# Fitting a minibinder to a Streptomycetaceae monooxygenase

How do you cover a patch of aromatic and aliphatic side chains while satisfying the charges and backbone groups around it? That is the problem posed by our site, on a monooxygenase from Streptomycetaceae.

Here is the target: MTTSAAALSPPAAGTGTKPPLRRVLGKFATGVAVIASQGERGPVGVLVNSFTSVSLTPPSVLFCISTASRTWPSIERSGFFAASFLADGQRTAAERFWRSDDDRFSGSPVMTASTGAPVLSEALGYVDCKVTDVLTRDDHHVVLGEVVDAGVLNAGRPLLFFEGAWNTAQEPAA

And here is our 65-residue starting binder: SKYDILELFRKLAPGAMSGPFYFDTDAIHSEEEAKQFVKDILVRDYGKTEEEAEEITEEIAEEVR

This is the structural model for those sequences.
């Protein structure tokens, strides 16, 4: 690697210049989820850190996805998705969604939820959803879903995303 | 590939791909779009000029070929 491709540093905190919004938002630690639907040639999916619950009664959730996503057309067409909540042992599986165009699910056991949506069976848990509303804002869709089924699948600790990097949860203090 | 460019950039610039847009690689469809994504971050978030960002981005692209 050449010296001009050496590690880069963002402006130091407290320099009087406001930090980029992306860095500020990175202070909000999240879990990560695979949002998946059944495509014409098998499972399709995208990794998100935008998943959240909306309501328990009625059971509803949301996530955000780019309007240019290759996955969104399949979700829109089917009207269903599952969200699989990833464990810290699933970092390699998560990275396939970022490193692969076509084989994102290879090496990950998949089960089929009641709606037909694919679930990563090694995840901590999942929700199986029918799309109920889509709100488009600029370059993203906010997609709401009604939870029609859900499950806790495996014990373990969550895969976390914090400051642009993978992280793990510390064990609870006594 | 577009993924190789983004992966090397992430290693060189830890934290550069933080926030809600990190996982939008599903929306980046070509090597040229990956280059533009990297260049935009370098200008906006790392204080690079357009010329500096172009040079760094091309070096990343060459390194992964």
């Amino acid at each position: 690697m050449t010296t001009s491709a050496a590690a880069l540093s963002p402006p130091a905190a407290g320099t009087g210049t406001k930090p980029p919004l992306r860095r500020v938002l990175g202070k909000f630690a999240t879990g990560v989820a695979v949002i998946a639907s059944q495509g014409e040639r098998g499972p399709v999916g995208v990794l998100v850190n935008s998943f959240t619950s909306v309501s328990l009664t009625p059971p509803s959730v949301l996530f955000c996805i780019s309007t240019a996503s290759r996955t969104w057309p399949s979700i829109e067409r089917s009207g269903f998705f599952a969200a699989s909540f990833l464990a810290d042992g699933q970092r390699t599986a998560a990275e396939r969604f970022w490193r692969s165009d076509d084989d994102r699910f290879s090496g990950s056991p998949v089960m089929t939820a009641s709606t037909g949506a694919p679930v990563l069976s090694e995840a901590l848990g999942y929700v199986d959803c029918k799309v109920t509303d889509v709100l488009t804002r600029d370059d993203h869709h906010v997609v709401l879903g009604e939870v029609v089924d859900a499950g806790v699948l495996n014990a373990g600790r969550p895969l976390l995303f914090f400051e642009g990097a993978w992280n793990t949860a510390q064990e609870p203090a006594a | 590939s577009k993924y190789d460019i983004l992966e090397l950039f992430r290693k060189l610039a830890p934290g550069a791909m933080s926030g809600p847009f990190y996982f939008d690689t599903d929306a980046i469809h070509s090597e040229e779009e990956a280059k533009q994504f990297v260049k935009d971050i370098l200008v906006r978030d790392y204080g690079k000029t357009e010329e500096e960002a172009e040079e760094i981005t091309e070096e990343i692209a060459e390194e992964v070929r």

Every structure and binding outcome here is computed, and none is measured. Each mutant is built on the best design so far, the working design, and compared with it. The residues we replace are always the binder's, and the partners they touch are the target's.

## Helix 2 and its surroundings

We begin with aspartate in place of Phe21, phenylalanine in place of Tyr22, asparagine in place of Arg44 and arginine in place of Glu63. Phe21 rests on the target's His140, Tyr22 on Trp98 and Phe161, and Glu63 on Met1; Arg44 has no steady partner. Computed against the start, this is strongly positive for binding, and it becomes the working design.

Asp21 now pairs with the target's Arg22, while Phe22 adds Trp166 and a backbone hydrogen bond to Trp98. Asn44 and Arg63 only graze the target. Matched charges and better aromatic packing probably help, though we cannot divide the credit.

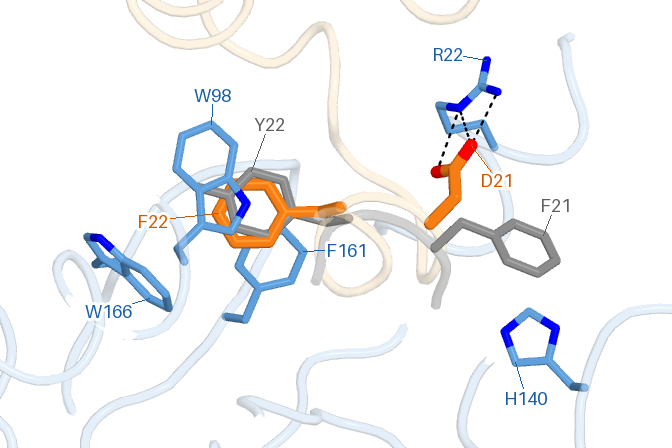
Phenylalanine in place of Tyr22 and aspartate in place of Phe21, old side chains gray and new orange, with target Arg22, Trp98 and Trp166 in blue. Here and below, any dashes link polar atoms that lie close in one sampled model; the description keeps to bonds found in a majority of the models.

Now take proline in place of Ala13, isoleucine in place of Met17, tyrosine in place of Phe22 and leucine in place of Tyr46. The originals touch, respectively, Leu8, Trp98, the target's aromatic cluster (Trp98, Phe161, Trp166) and Leu8 through Pro10. Predicted binding is greatly diminished. Tyr22 keeps only Phe161 and Leu46 only Pro10, suggesting thinner packing in two places.

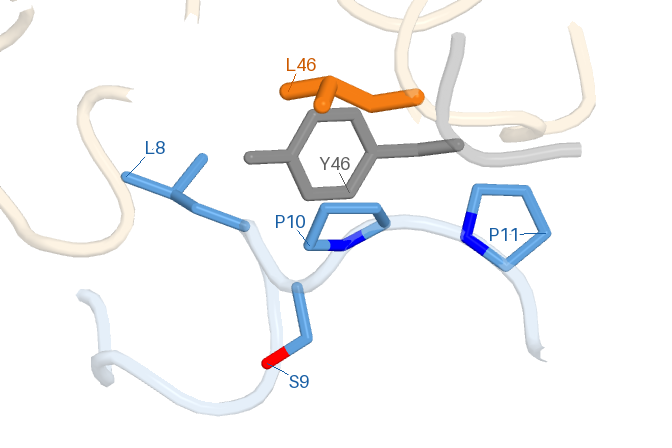
Leucine in place of Tyr46, beside target Leu8 through Pro11.

Next come lysine in place of Arg10, alanine in place of Leu12, asparagine in place of Asp26 and threonine in place of Ala27. Arg10 meets Glu95 and Trp98, Leu12 meets Leu8, and Ala27 meets Ala68. Asp26 hydrogen-bonds to Ser69, Arg70 and Thr71 and pairs with Arg104. Against the target, this form is predicted to perform far worse. It cannot be placed reliably, so blaming Asp26's lost charge is conjecture.

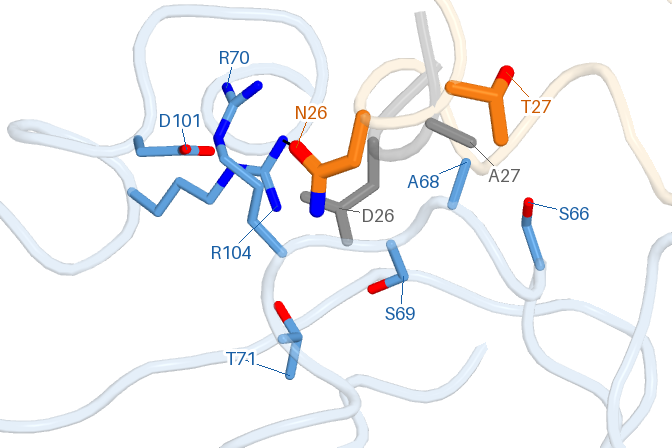
Asparagine in place of Asp26 and threonine in place of Ala27, near target Ala68 through Thr71 and Arg104.

Consider tyrosine in place of Asp21, asparagine in place of Asp24, valine in place of Asn44 and asparagine in place of Lys48. The aspartates engage Arg22 and His140; the others brush Pro20 and Leu8. With these in place, the modelled binder badly underperforms the working design. No new residue finds a steady partner, and the two lost polar links probably matter.

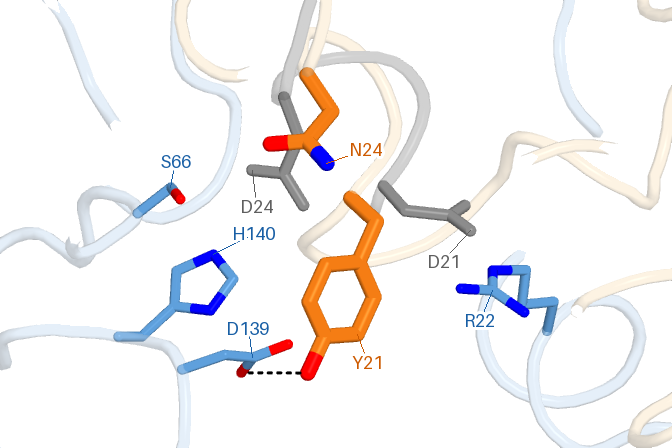
Tyrosine in place of Asp21 and asparagine in place of Asp24, near target Arg22 and His140.

What about glutamate in place of Arg10 and leucine in place of Arg63? Arg10 pairs with Glu95 and lies on Trp98; Arg63 grazes Ala5. This variant is expected to show much weaker binding. Glu10 merely brushes Gly164, and Leu63 holds nothing. An acid is presumably unwelcome near the target's Glu95.

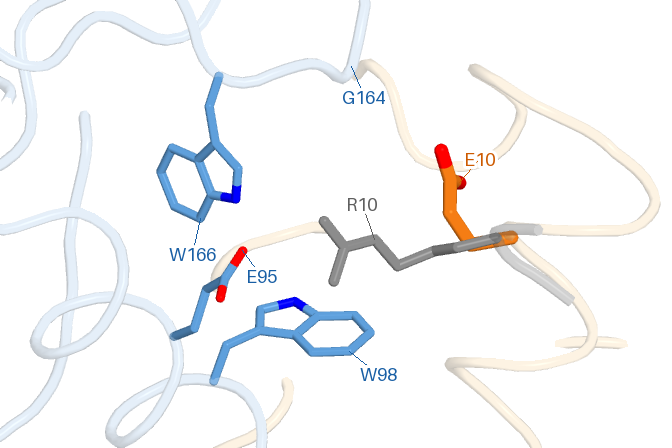
Glutamate in place of Arg10, near target Glu95 and Trp98.

We turn to tryptophan in place of Phe22, methionine in place of Phe23, leucine in place of Ala27 and asparagine in place of Glu59. Both phenylalanines touch the aromatic cluster, and Phe23 also reaches Val32 and Leu47 through Asn49. Ala27 meets Ala68, and Glu59 meets Met1 and Ser4. The variant loses much of its predicted affinity. No dependable arrangement emerges; perhaps the hydrophobic pocket is particular about shape.

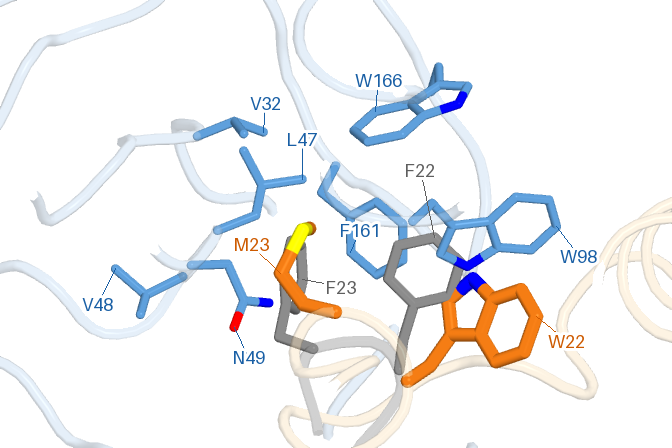
Methionine in place of Phe23 and tryptophan in place of Phe22, near target Val32, Trp98, Phe161 and Trp166.

## Helix 1 and the target's polar loops

Here we have phenylalanine in place of Tyr3, glutamate in place of Asp21, phenylalanine in place of His29 and methionine in place of Leu42. Tyr3 hydrogen-bonds to Arg70 and Asp101, and His29 to Ala68 and Arg70. Asp21 pairs with Arg22, and Leu42 grazes Leu8. The computed comparison is strongly negative for binding. The placement is uncertain, but neither phenylalanine could supply the old side-chain hydrogen bonds.

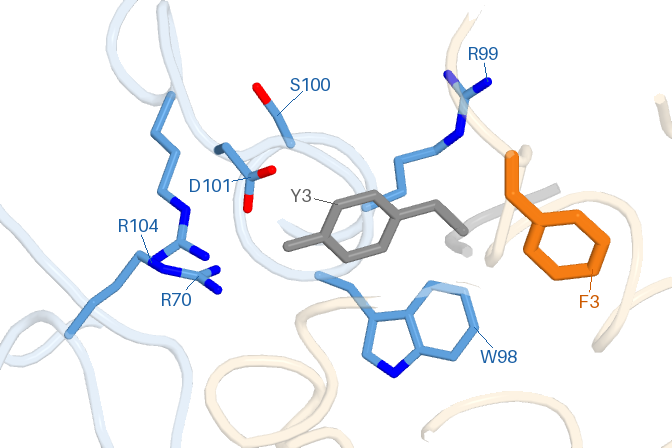
Phenylalanine in place of Tyr3, overlaid on the earlier pose, near target Arg70 and Asp101.

Now try arginine in place of Glu7, aspartate in place of Phe9, isoleucine in place of Gly15 and methionine in place of Arg63. The originals only skim Trp98, Leu8, Glu163 with Gly164, and Ala5. Predicted binding is sharply diminished, with no trustworthy complex. Contacts do not explain this; the binder's own fold may suffer.

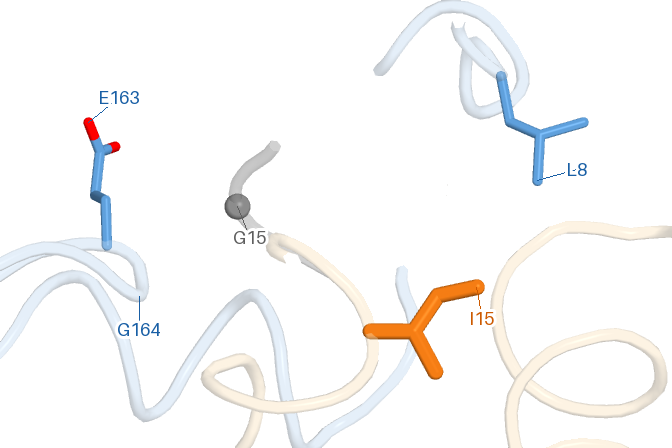
Isoleucine in place of Gly15, overlaid on the earlier pose, near target Glu163 and Gly164.

The next mutant has threonine in place of Phe22, at the aromatic cluster, and asparagine in place of Asp26, at Ser69 through Thr71 and Arg104. This form performs far worse in the prediction. Thr22 reaches only Phe161, and Asn26 keeps several hydrogen bonds but no salt bridge. Either loss could be responsible.

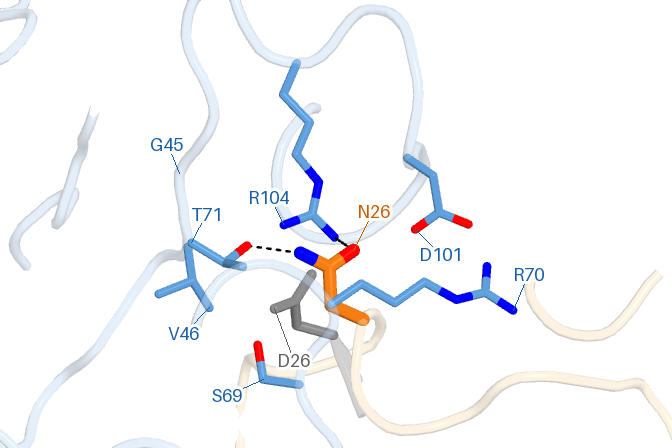
Asparagine in place of Asp26, near target Ser69, Thr71 and Arg104.

Then come methionine in place of Ala13, tyrosine in place of Thr25, phenylalanine in place of Asp26 and valine in place of Asn44. Ala13 touches Leu8, Thr25 bonds to Trp98's backbone, Asp26 holds its polar network, and Asn44 brushes Pro20. With these in place, the binder is predicted to underperform severely. It finds no convincing position, plausibly because large rings suit this polar niche poorly.

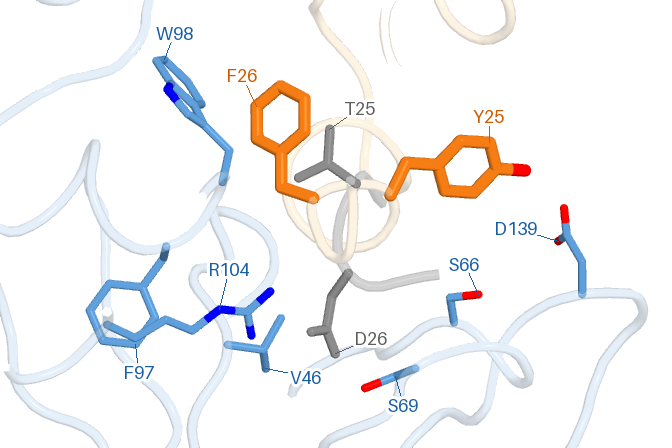
Phenylalanine in place of Asp26 and tyrosine in place of Thr25, near target Ser69, Trp98 and Arg104.

## The binder's first loop and the target's N-terminal stretch

Take glutamate in place of Lys2, histidine in place of Gly15, threonine in place of Ser18 and glutamate in place of Ile41. Lys2 pairs with Asp101 near Arg70, and Gly15 skims Glu163 and Gly164. Ser18 bonds to the backbone of Arg22, a residue Ile41 also touches. We expect much weaker binding from this variant. The glutamates form salt bridges with Arg70 and Arg22, but the binder's Arg10 loses Glu95 and its Met17 loses Trp98. The new pairs apparently cannot compensate.

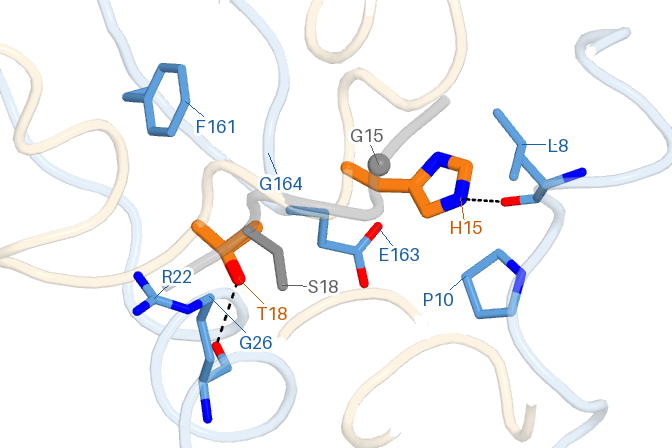
Threonine in place of Ser18 and histidine in place of Gly15, near target Pro10, Arg22 and Glu163.

Next is leucine in place of Tyr46, which covers Leu8 through Pro10, with glutamate in place of Arg63, which grazes Ala5. The variant loses predicted affinity heavily. Leu46 misses Ser9, Glu63 finds Thr2, and the binder's Arg10, Met17 and Ser18 lose contacts, suggesting a disturbance that spreads.

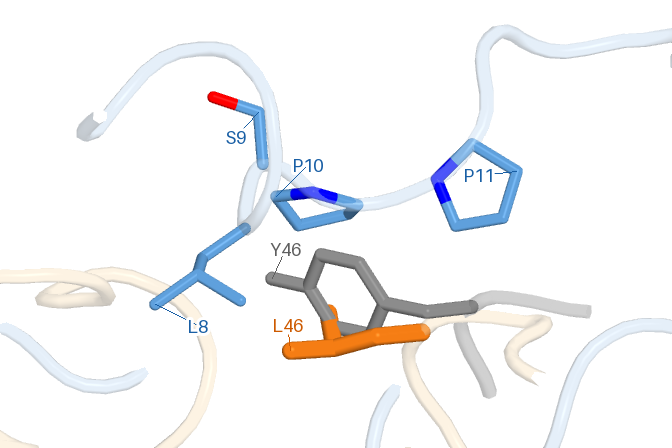
Leucine in place of Tyr46, beside target Leu8, Ser9 and Pro10.

Now consider asparagine in place of Leu12, tyrosine in place of Phe22, glycine in place of Thr25 and phenylalanine in place of Tyr46. Leu12 and Tyr46 meet the stretch around Leu8, while Phe22 and Thr25 both hold Trp98. Computed against the working design, this is strongly negative for binding. Phe46 keeps its packing and Asn12 still touches Leu8, so the likelier trouble is that Tyr22 and Gly25 largely release Trp98.

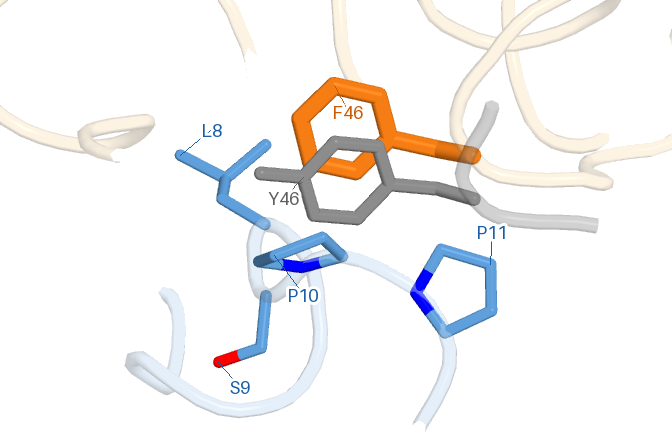
Phenylalanine in place of Tyr46, beside target Leu8 through Pro11.

Suppose we put glycine in place of Ala16, which brushes Arg22, and arginine in place of Glu59, which touches Met1 and bonds to Ser4. Modelled binding is greatly diminished. Gly16 still brushes Arg22, but Arg59 has no steady partner. Those lost contacts or a floppier loop could explain it.

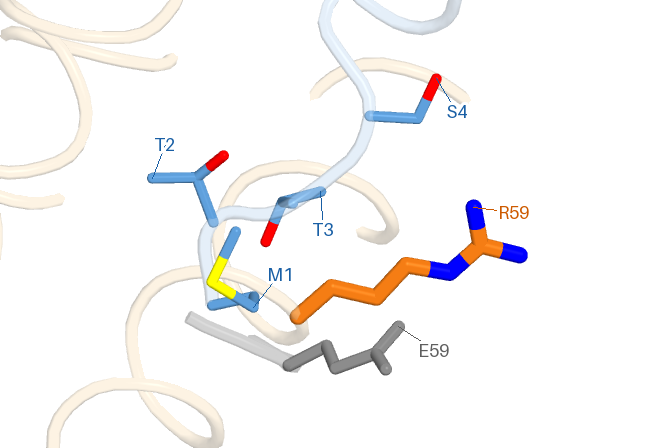
Arginine in place of Glu59, near target Met1 through Ser4.

## Around the target's Trp98

Here are glutamate in place of Lys2, aspartate in place of Tyr3, asparagine in place of Leu6 and alanine in place of Phe9. Together the first three cover Trp98 through Asp101, and Phe9 grazes Leu8. Against the target, this form is predicted to perform far worse. Its position is unresolved, though two acids near Asp101 and less hydrophobic cover seem unfavorable.

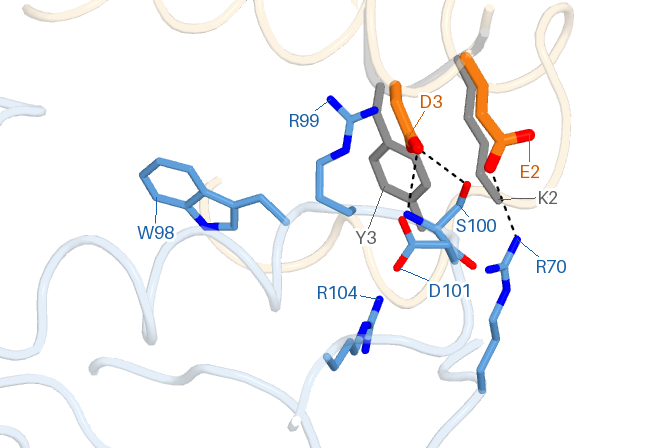
Aspartate in place of Tyr3 and glutamate in place of Lys2, near target Arg70 and Trp98 through Asp101.

We move to leucine in place of Met17, phenylalanine in place of Ser18, tyrosine in place of Leu42 and tryptophan in place of Asn44. Met17 lies on Trp98, Ser18 meets Arg22 and Glu163, and the others brush Leu8 and Pro20. With these in place, the modelled binder underperforms by a wide margin. Phe18 reaches Leu25, Gly26 and Phe161, and Tyr42 bonds to Leu8, but Leu17 leaves Trp98. The whole binder shifts, perhaps pushed by the added bulk.

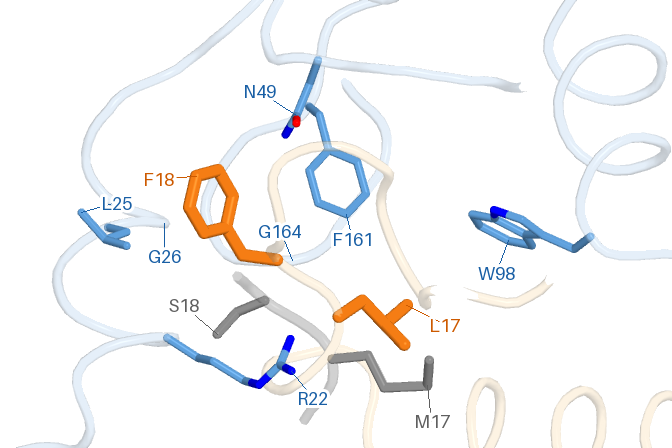
Phenylalanine in place of Ser18 and leucine in place of Met17, near target Arg22, Leu25 and Trp98.

Try phenylalanine in place of Leu6, which rests on Trp98, and glutamate in place of Arg63, beside Ala5. This variant is expected to bind much more weakly. Glu63 finds Met1, but Phe6 makes no steady contact, and the binder's Met17 also leaves Trp98. The ring may fit poorly, although the charge reversal could contribute.

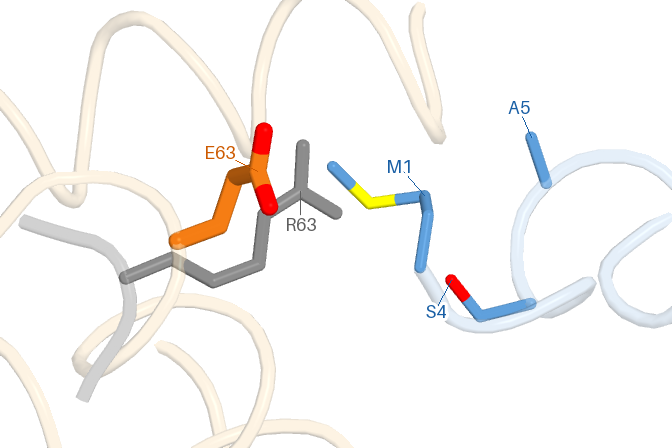
Glutamate in place of Arg63, near target Met1, Ser4 and Ala5.

Now put leucine in place of Glu7, which skims Trp98, and tyrosine in place of Phe22, at the aromatic cluster. The variant loses a great deal of predicted affinity. Leu7 settles against Trp98 and Arg99, but Tyr22 again keeps only Phe161. Its hydroxyl is probably hard to accommodate among those rings.

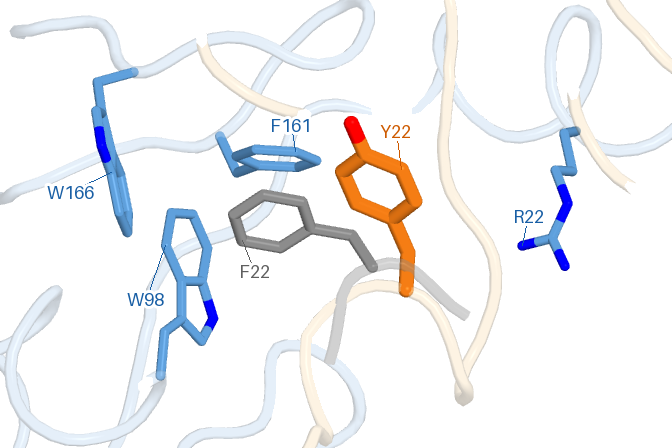
Tyrosine in place of Phe22, near target Trp98, Phe161 and Trp166.

Take leucine in place of Glu7 again, beside Trp98, with aspartate in place of Glu33, which has no steady partner. The computed outcome is positive for binding, and both replacements are carried forward. Leu7 lies against Trp98 and Arg99, while Asp33 stays unengaged, and the binder's His29 loses its hydrogen bond to Arg70. Added hydrophobic cover is the likely benefit, which also points to Tyr22 as the previous mutant's problem.

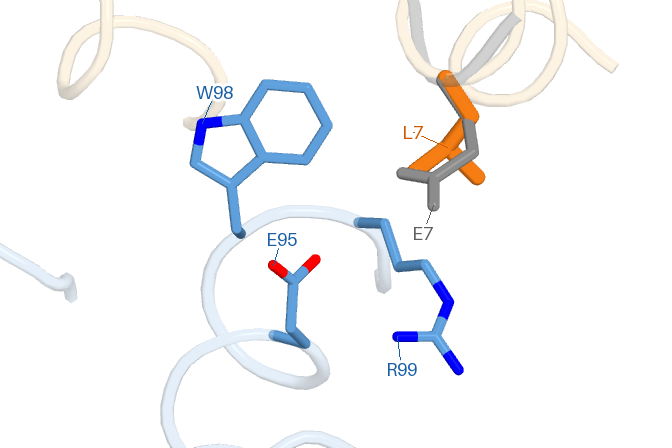
Leucine in place of Glu7, near target Glu95, Trp98 and Arg99.

## The whole interface

That mutant is our best overall, predicted to bind far better than the start. It carries Leu7, Asp21, Phe22, Asp33, Asn44 and Arg63.

Its sequence is: SKYDILLLFRKLAPGAMSGPDFFDTDAIHSEEDAKQFVKDILVNDYGKTEEEAEEITEEIAERVR

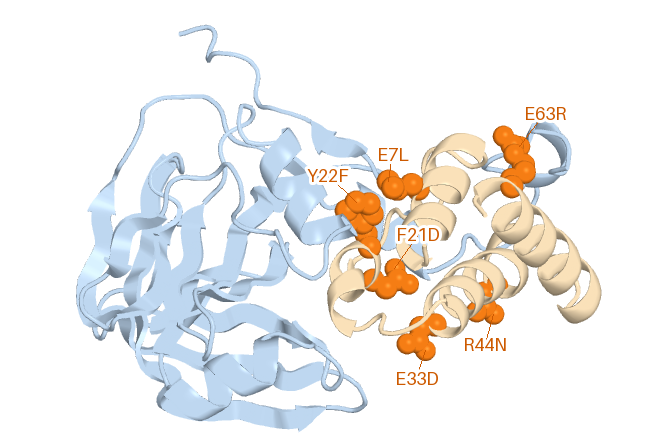
The final complex, target pale blue and binder pale orange, with side chains that differ from the start as orange spheres.

So what does this target want? Because the replacements come in groups, each preference is an inference. The predictions favor phenylalanines at binder positions 22 and 23, against the aromatic cluster, with Leu6, Leu7, Met17 and Thr25 surrounding the target's Trp98. They favor matched polar groups around that core: binder Asp26 at target Ser69 through Thr71 and Arg104, Asp21 at target Arg22, Asp24 at target His140, and Arg10 at target Glu95. At the edges, they favor binder Tyr3 beside target Asp101, and an aromatic ring at position 46 along the target's N-terminal stretch.

They argue against a hydroxyl at binder position 22, neutralizing those aspartates, an acid at position 10, and extra bulk in the first loop. Above all, they favor adding contacts at the rim while keeping the aromatic packing and its neighboring salt bridges intact.